# Nanobody substitutions at the surface of a response regulator receiver

The target is a response regulator receiver from *Saccharophagus degradans*, and the sequence used may be one domain of the protein. Its binding site combines strands, loops and neighbouring helices, with charged side chains alongside hydrophobic ones.

Target sequence: MSVDKRFVVLIVDDDADDVFLARAAAQQAGIPVELISVENGDELYGFLNQKGRYAGVRRPDLILLDLNMPVIDGRQVLQELKQPDGEFRSIPIVVHTTSGSPDDVKFCYEAGANSYLVKSADFNQLKSAMDNLLKYWFVTVYHP

Starting nanobody (VHH) sequence: EVQLVESGGGLVQAGGSLRLSCVASGIGYDLFSMAWYRQPPGNERDWVATIQGDRINYADSVKGRFTVSRDNAKNTLYLQMNSLEPEDTATYYCWDYSLQIWGQGTLVTVSS

Modelled complex:
């Protein structure tokens, strides 16, 4: 894979500090990726449907989805993106959220999340999780 | 801190050509996911073209006339505009999708 064919990761998260930390962690990972962030559901659907400032941007190769967004519940977003015969259902979705609730974990996997990652307060743990996540999805497995 | 600075705008006759530049300042920056937009006088910003890695997409109104290119050694994004028409008159902006920043804009005026 050439330097100019970087995988694209879309972070759906309204917390600028969490987005900053995720970028910092990804920059130190062994797999170069392009991270793009959106703060809410309206921007997410603008990105995926290529509207407004997202016109001409191709679909992400992976979505990191937070559940705690003020405009649209991340659980609802997950259901909508993974609906049967849906246009976006083949995009891998990794939930990355503060909730460690067993009910949230169960719901997200049943709704079609590809994995569930609880946000760590420890940056070294975040780095390790990000490195593992990127290597798994972009080196170890085949992409859709 | 990264800043985007557009240049190369000016007055040109219809049928003419211009090349716009967008120079990114800042350490450790590259121009992987970028776009050109334009804002005609009194109108909203319209998407012109996007480059992501090796993939380039153009708005239908500029296909075949405009070409986007990138020189990462110079941290510069280019927009080559050929066969310019009066409706191409606008302030042209570059946009970085990853950093979510706009440049200051460069004015292109195409006279009939």
């Amino acid at each position: 894979m050439s330097v100019d064919k970087r995988f694209v990761v879309l972070i759906v998260d309204d917390d600028a500090d969490d987005v900053f930390l995720a970028r910092a962690a990804a920059q130190q990972a062994g797999i170069p990726v392009e991270l793009i962030s959106v703060e809410n559901g309206d921007e997410l659907y603008g990105f995926l449907n290529q509207k407004g400032r997202y016109a001409g941007v191709r679909r992400p190769d992976l979505i990191l989805l937070d559940l705690n967004m003020p405009v649209i519940d991340g659980r609802q977003v997950l259901q909508e993106l993974k609906q049967p015969d849906g246009e976006f259902r083949s995009i891998p979705i990794v939930v990355h959220t503060t909730s460690g609730s067993p009910d949230d974990v169960k719901f997200c996997y049943e709704a079609g999340a590809n994995s569930y990652l609880v946000k760590s307060a420890d940056f070294n743990q975040l780095k390790s999780a990000m490195d593992n996540l990127l290597k798994y999805w972009f080196v170890t497995v085949y992409h859709p | 801190e990264v800043q985007l600075v557009e240049s190369g705008g000016g007055l040109v006759q219809a049928g003419g050509s211009l090349r716009l530049s967008c120079v990114a300042s800042g350490i450790g920056y590259d121009l992987f996911s970028m776009a050109w937009y334009r804002q005609p006088p009194g109108n909203e910003r319209d998407w012109v073209a996007t480059i992501q890695g090796d993939r380039i997409n153009y708005a239908d109104s500029v296909k075949g006339r405009f070409t986007v290119s990138r020189d990462n050694a110079k941290n510069t994004l280019y927009l080559q505009m050929n066969s310019l028409e009066p409706e191409d008159t606008a302030t042209y902006y570059c946009w970085d999708y990853s950093l979510q920043i706009w440049g200051q804009g460069t004015l292109v005026t195409v006279s009939s």

Numbering is sequential along each chain and follows no antibody scheme. All structures and effects on binding described here are computed, not measured. Each mutant is built on and compared with the template, the best design up to that point, and every substitution is in the binder.

## 1. F32Y

F32Y in CDR1 is predicted to be tolerated but brings no clear gain, so the template keeps phenylalanine. F32 lies against target D4, R6 and E34. Tyrosine adds a hydrogen bond to the R6 backbone but no longer rests on D4, and these changes may offset each other.

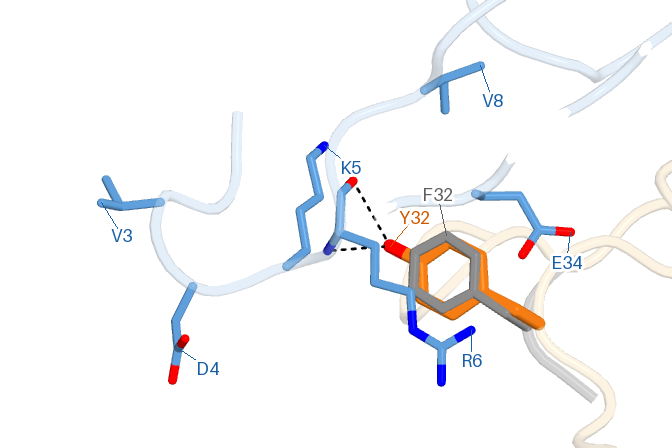
F32Y is shown near target D4, R6 and E34, with the old side chain gray, the new one orange and target residues blue. In every panel, a dashed line is a polar contact in that particular model; the discussion ignores those that don't recur across predictions.

## 2. D30E

With D30E in CDR1, the modelled interaction gets weaker. Binder D30 forms a salt bridge with target R6, whereas the mutant cannot be placed reliably. Because the charge is unchanged, the extra length of glutamate may be the difficulty.

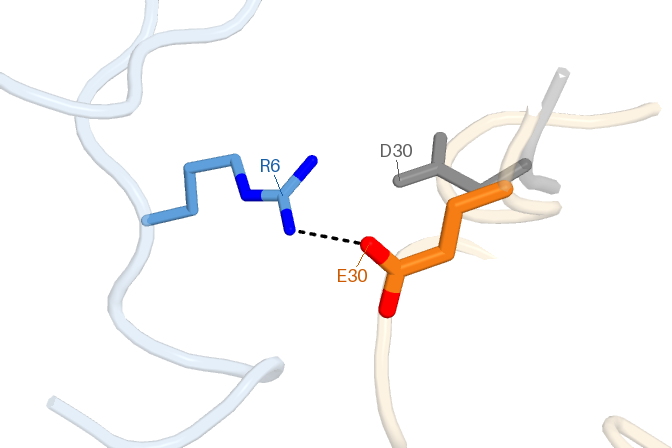
D30E is shown with target R6.

## 3. D54R

D54R in CDR2 is expected to hurt. Binder D54 sits against target D4, and their backbones share a hydrogen bond. Arginine might seem a natural partner for that acidic residue, but the mutant has no dependable pose, leaving the cause unresolved.

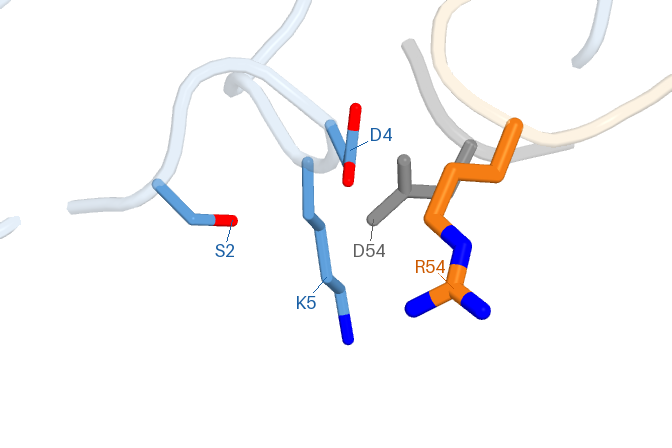
D54R appears beside target S2, D4 and K5.

## 4. R55S

R55S in CDR2 is predicted to be highly advantageous, and this mutant becomes the template. Binder R55 lies against target R58, while serine makes no persistent contact with the target. The gain plausibly comes from removing a bulky positive side chain from beside another positive one, so an improvement need not involve a new contact.

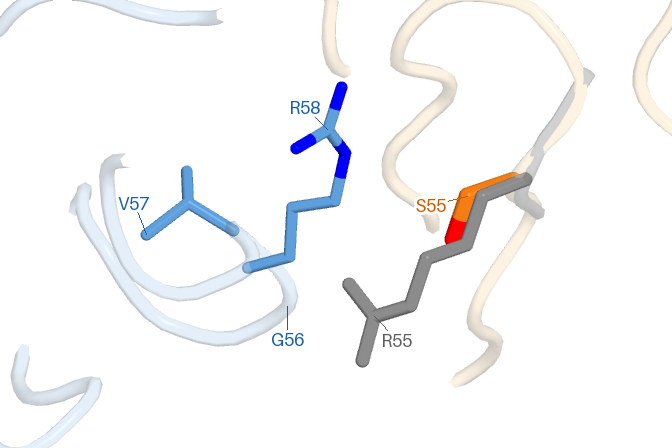
R55S is shown with target G56, V57 and R58.

## 5. D54N and Q100N

Combining D54N in CDR2 with Q100N in CDR3 is predicted to be harmful. Binder N54 rests on target D4 without the like-charge pairing of aspartate. Binder N100 hydrogen-bonds to target S37, replacing glutamine's bond to that residue's backbone. Elsewhere, binder D30 comes close to the similarly charged target E34, which may cancel any relief. Neither substitution can be blamed alone.

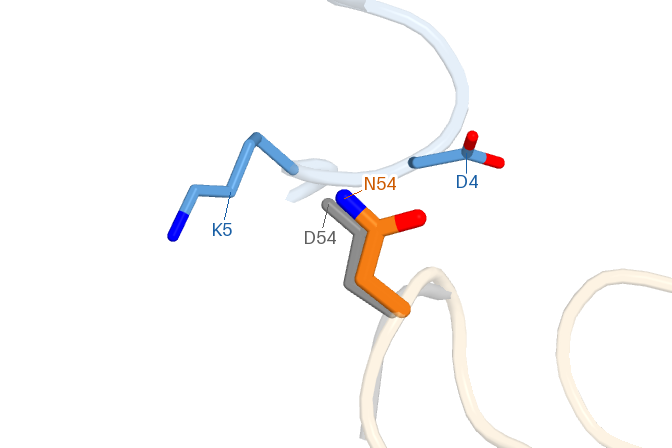
D54N is shown next to target D4 and K5.

## 6. F32T and S33K

The CDR1 mutant carrying F32T and S33K is much less likely to bind, by the model. In the template, F32 covers target D4, R6 and E34, and binder S33 hydrogen-bonds to E34. No reliable arrangement emerges for the mutant. Loss of the aromatic surface, crowding by lysine, or both could be responsible.

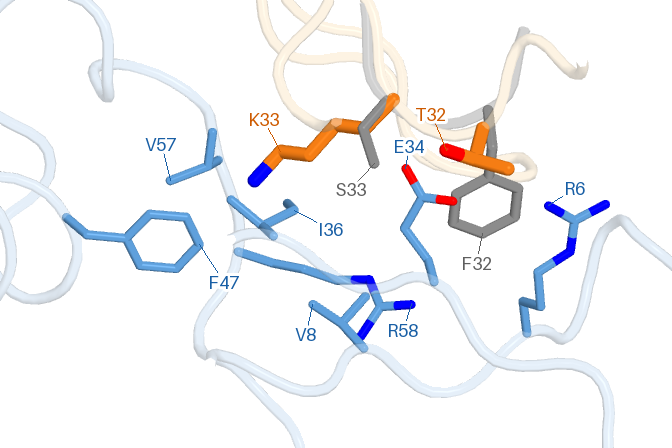
F32T and S33K are laid onto the earlier design's pose, near target R6, E34 and I36.

## 7. S33D

S33D alone is predicted to be severely damaging. The serine it replaces touches target E34 and hydrogen-bonds to it. Aspartate would put a negative charge beside that carboxylate and remove a hydrogen-bond donor. This is a likely explanation, although the mutant's position on the target is uncertain.

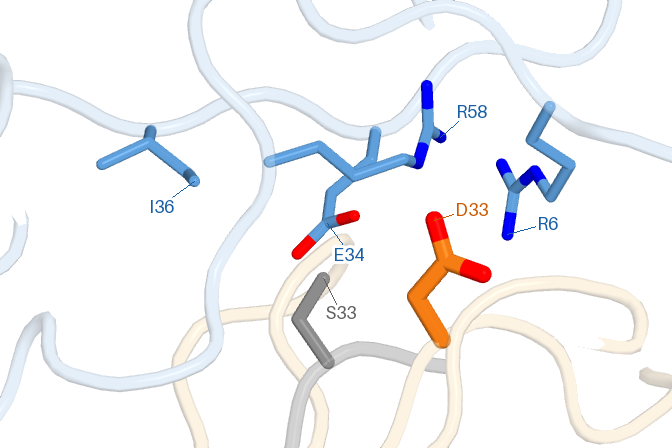
S33D appears with target R6, E34, I36 and R58.

## 8. T50L

T50L in CDR2 makes the modelled interaction far weaker. Threonine hydrogen-bonds to the backbone of target A55 and fits against G56. The mutant yields no trustworthy pose, but leucine lacks the hydroxyl and is probably too large to sit so near the target loop.

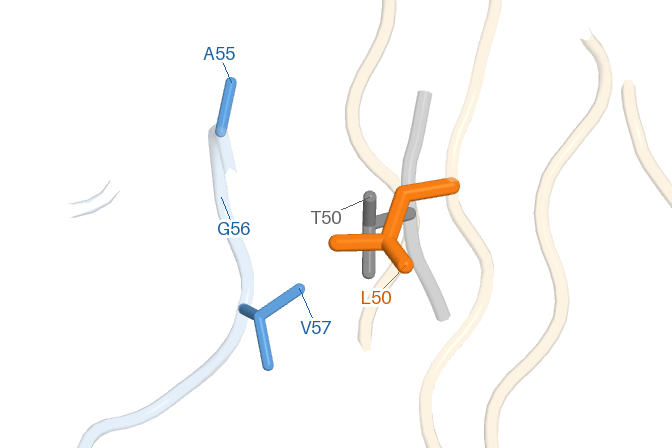
T50L is shown beside target A55, G56 and V57.

## 9. D30W and S98R

D30W in CDR1 together with S98R in CDR3 is expected to hurt greatly. In the template, D30 pairs with target R6, while binder S98 hydrogen-bonds to target R23 and the L35 backbone. Tryptophan cannot form the salt bridge, and arginine would bring positive charge toward R23. Either could matter, and the mutant's contacts cannot be assigned with confidence.

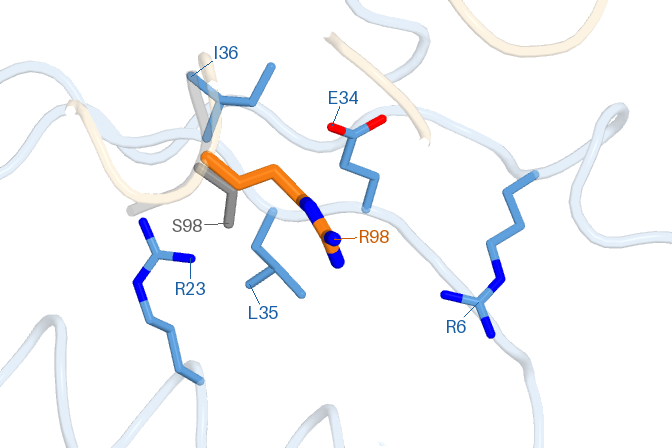
S98R is shown with target R23, E34 and L35.

## 10. Y97V and Q100K

With Y97V and Q100K in CDR3, the modelled interaction gets much stronger, and both substitutions enter the template. Valine keeps tyrosine's hydrophobic contacts with target I36, Y54 and V57, but gives up its hydrogen bonds to the R53 and A55 backbones. Lysine retains glutamine's bond to the target S37 backbone and adds a salt bridge with target E43.

Elsewhere, binder Y37 settles against target G52, and binder W95 gains a hydrogen bond to the target R53 backbone. The new charge pair and a closer fit around the smaller valine may both contribute, but their effects are not separated.

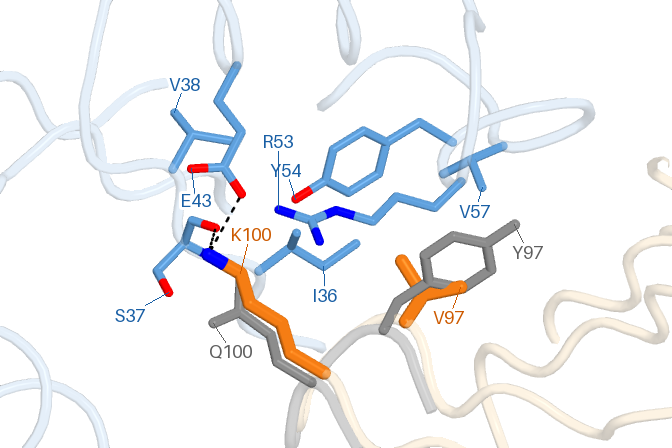
Y97V and Q100K are shown among target I36, S37, E43, Y54 and V57.

## 11. T50S

T50S in CDR2 is predicted to be harmful. Serine preserves the hydrogen bond to the target A55 backbone and the contact with G56. However, both this residue and binder Q52 lose their packing against target V57. Threonine's methyl group therefore seems to supply a fit that the hydroxyl alone cannot.

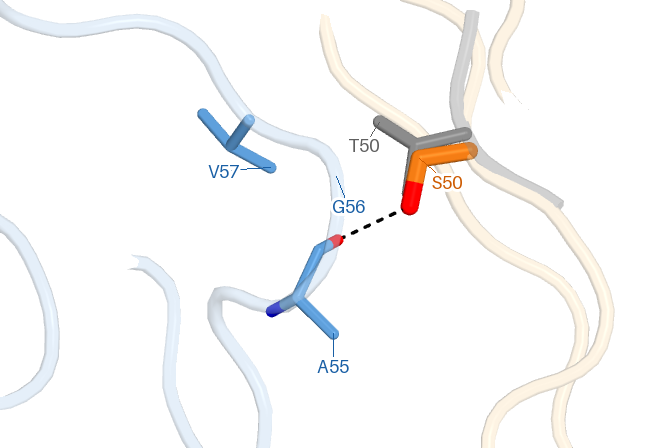
T50S appears alongside target A55, G56 and V57.

## 12. D30N and S98N

Pairing D30N in CDR1 with S98N in CDR3 leaves the design far less likely to bind, by the model. Neutral N30 loses the salt bridge and only grazes target R6 and E34. Binder N98 keeps serine's hydrogen bonds to target R23 and L35 and also engages E34, while binder Q52 loses contact with target V57. The missing salt bridge is a plausible cause, though the paired substitutions leave this open.

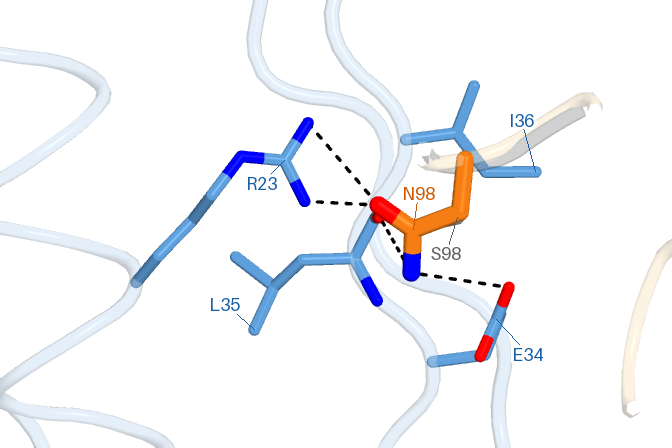
S98N is shown with target R23, E34, L35 and I36.

## 13. Q52D

The CDR2 substitution Q52D is predicted to be very damaging. Glutamine lies against target V57 and hydrogen-bonds to the R58 backbone. Aspartate keeps that bond but rests on R58 instead of V57. Binder S33 also loses its hydrogen bond and packing with target E34, which gains a bond to binder S98. The shorter, charged side chain appears to disturb contacts beyond its own.

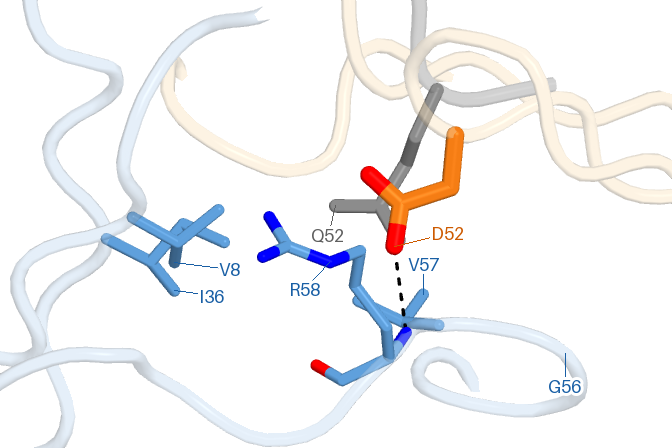
Q52D is shown near target G56, V57 and R58.

## 14. S98A and K100E

The modelled interaction gets weaker when CDR3 carries S98A and K100E. Alanine keeps the bond from its own backbone to target R23 but loses serine's side-chain bonds to R23 and L35. Glutamate loses lysine's bond to the target S37 backbone and its salt bridge with E43. Binder V97 also slips off target Y54. Both substitutions remove polar contacts, so either may contribute.

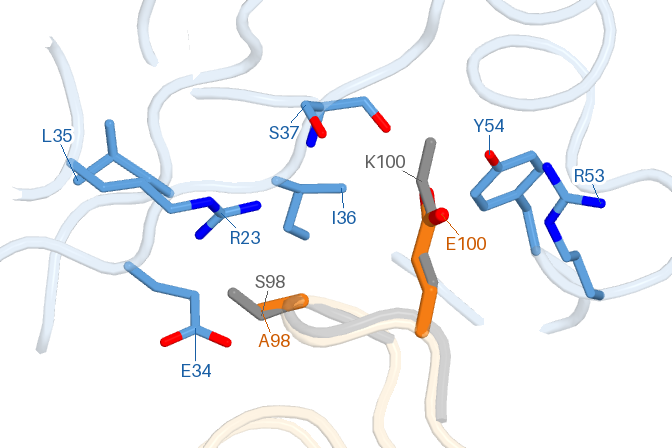
S98A and K100E appear with target R23, L35, S37 and Y54.

## 15. V97A

V97A in CDR3 is expected to hurt. Valine nestles against target I36, Y54 and V57, whereas alanine only brushes I36 and Y54. A methyl side chain is probably too small to cover this hydrophobic patch.

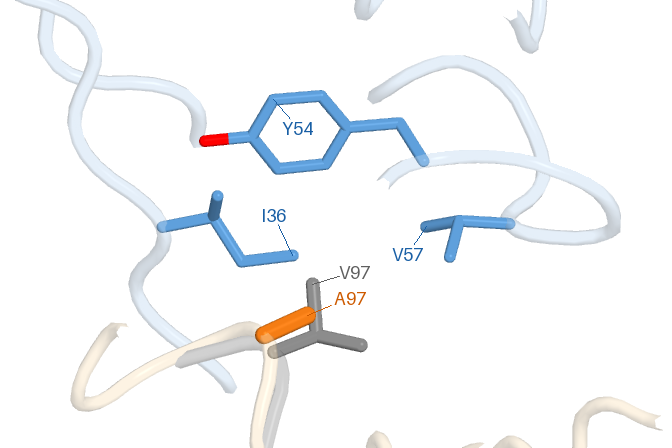
V97A is shown with target I36, Y54 and V57.

## 16. G53D and N57G

G53D and N57G, both in CDR2, are together predicted to be strongly harmful. Binder G53 scarcely reaches target D4, and its replacement forms a salt bridge with target R58. Glycine at binder position 57, however, loses asparagine's hydrogen bond to the target G56 backbone. Packing also shifts, with binder S33 leaving target E34 and binder Y37 leaving target G52. Moving a glycine may alter the loop's shape, and the new salt bridge does not appear to compensate.

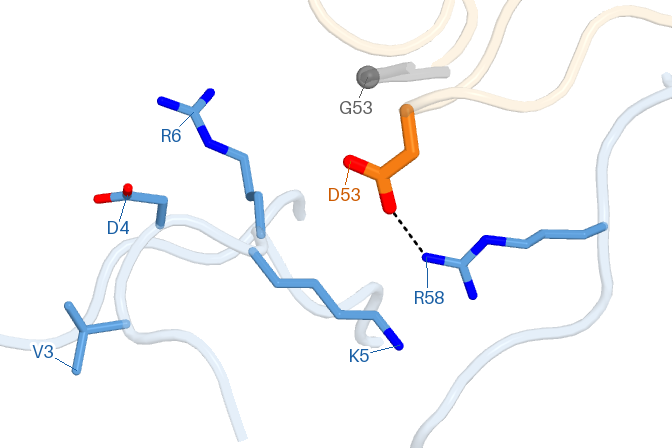
G53D is shown near target D4, R6 and R58.

## The final design and what the target favors

The best design is mutant 10, which carries R55S, Y97V and Q100K. It is predicted to bind much more strongly than the starting nanobody, and its interface is modelled with confidence.

Final sequence: EVQLVESGGGLVQAGGSLRLSCVASGIGYDLFSMAWYRQPPGNERDWVATIQGDSINYADSVKGRFTVSRDNAKNTLYLQMNSLEPEDTATYYCWDVSLKIWGQGTLVTVSS

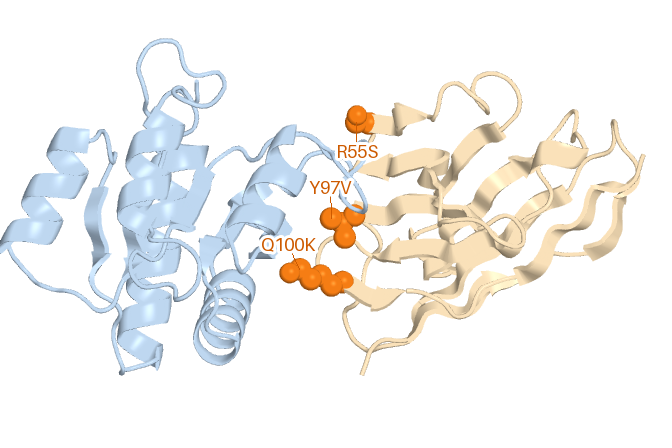
The final complex is shown with the target pale blue, the binder pale orange and side chains that differ from the start as orange spheres.

In CDR1, the predictions favor aspartate at position 30 opposite target R6, an aromatic ring at 32, and serine at 33 beside target E34. In CDR2, they favor threonine at 50 and glutamine at 52 against the target loop from A55 to R58, with small, neutral serine at binder position 55. Binder Y37, W47, N57 and W95 also hydrogen-bond to the target backbone between G52 and G56, though none is tested alone.

In CDR3, the favored combination is valine at 97 on the hydrophobic patch of target I36, Y54 and V57, serine at 98 bonding to target R23 and L35, and lysine at 100 reaching target E43.

The predictions generally discourage like charges, such as arginine at binder position 55 or aspartate at 33, although binder D54 remains beside target D4. They also disfavor lengthening binder D30, enlarging or trimming T50, replacing Q52 with aspartate, and shrinking V97 to alanine.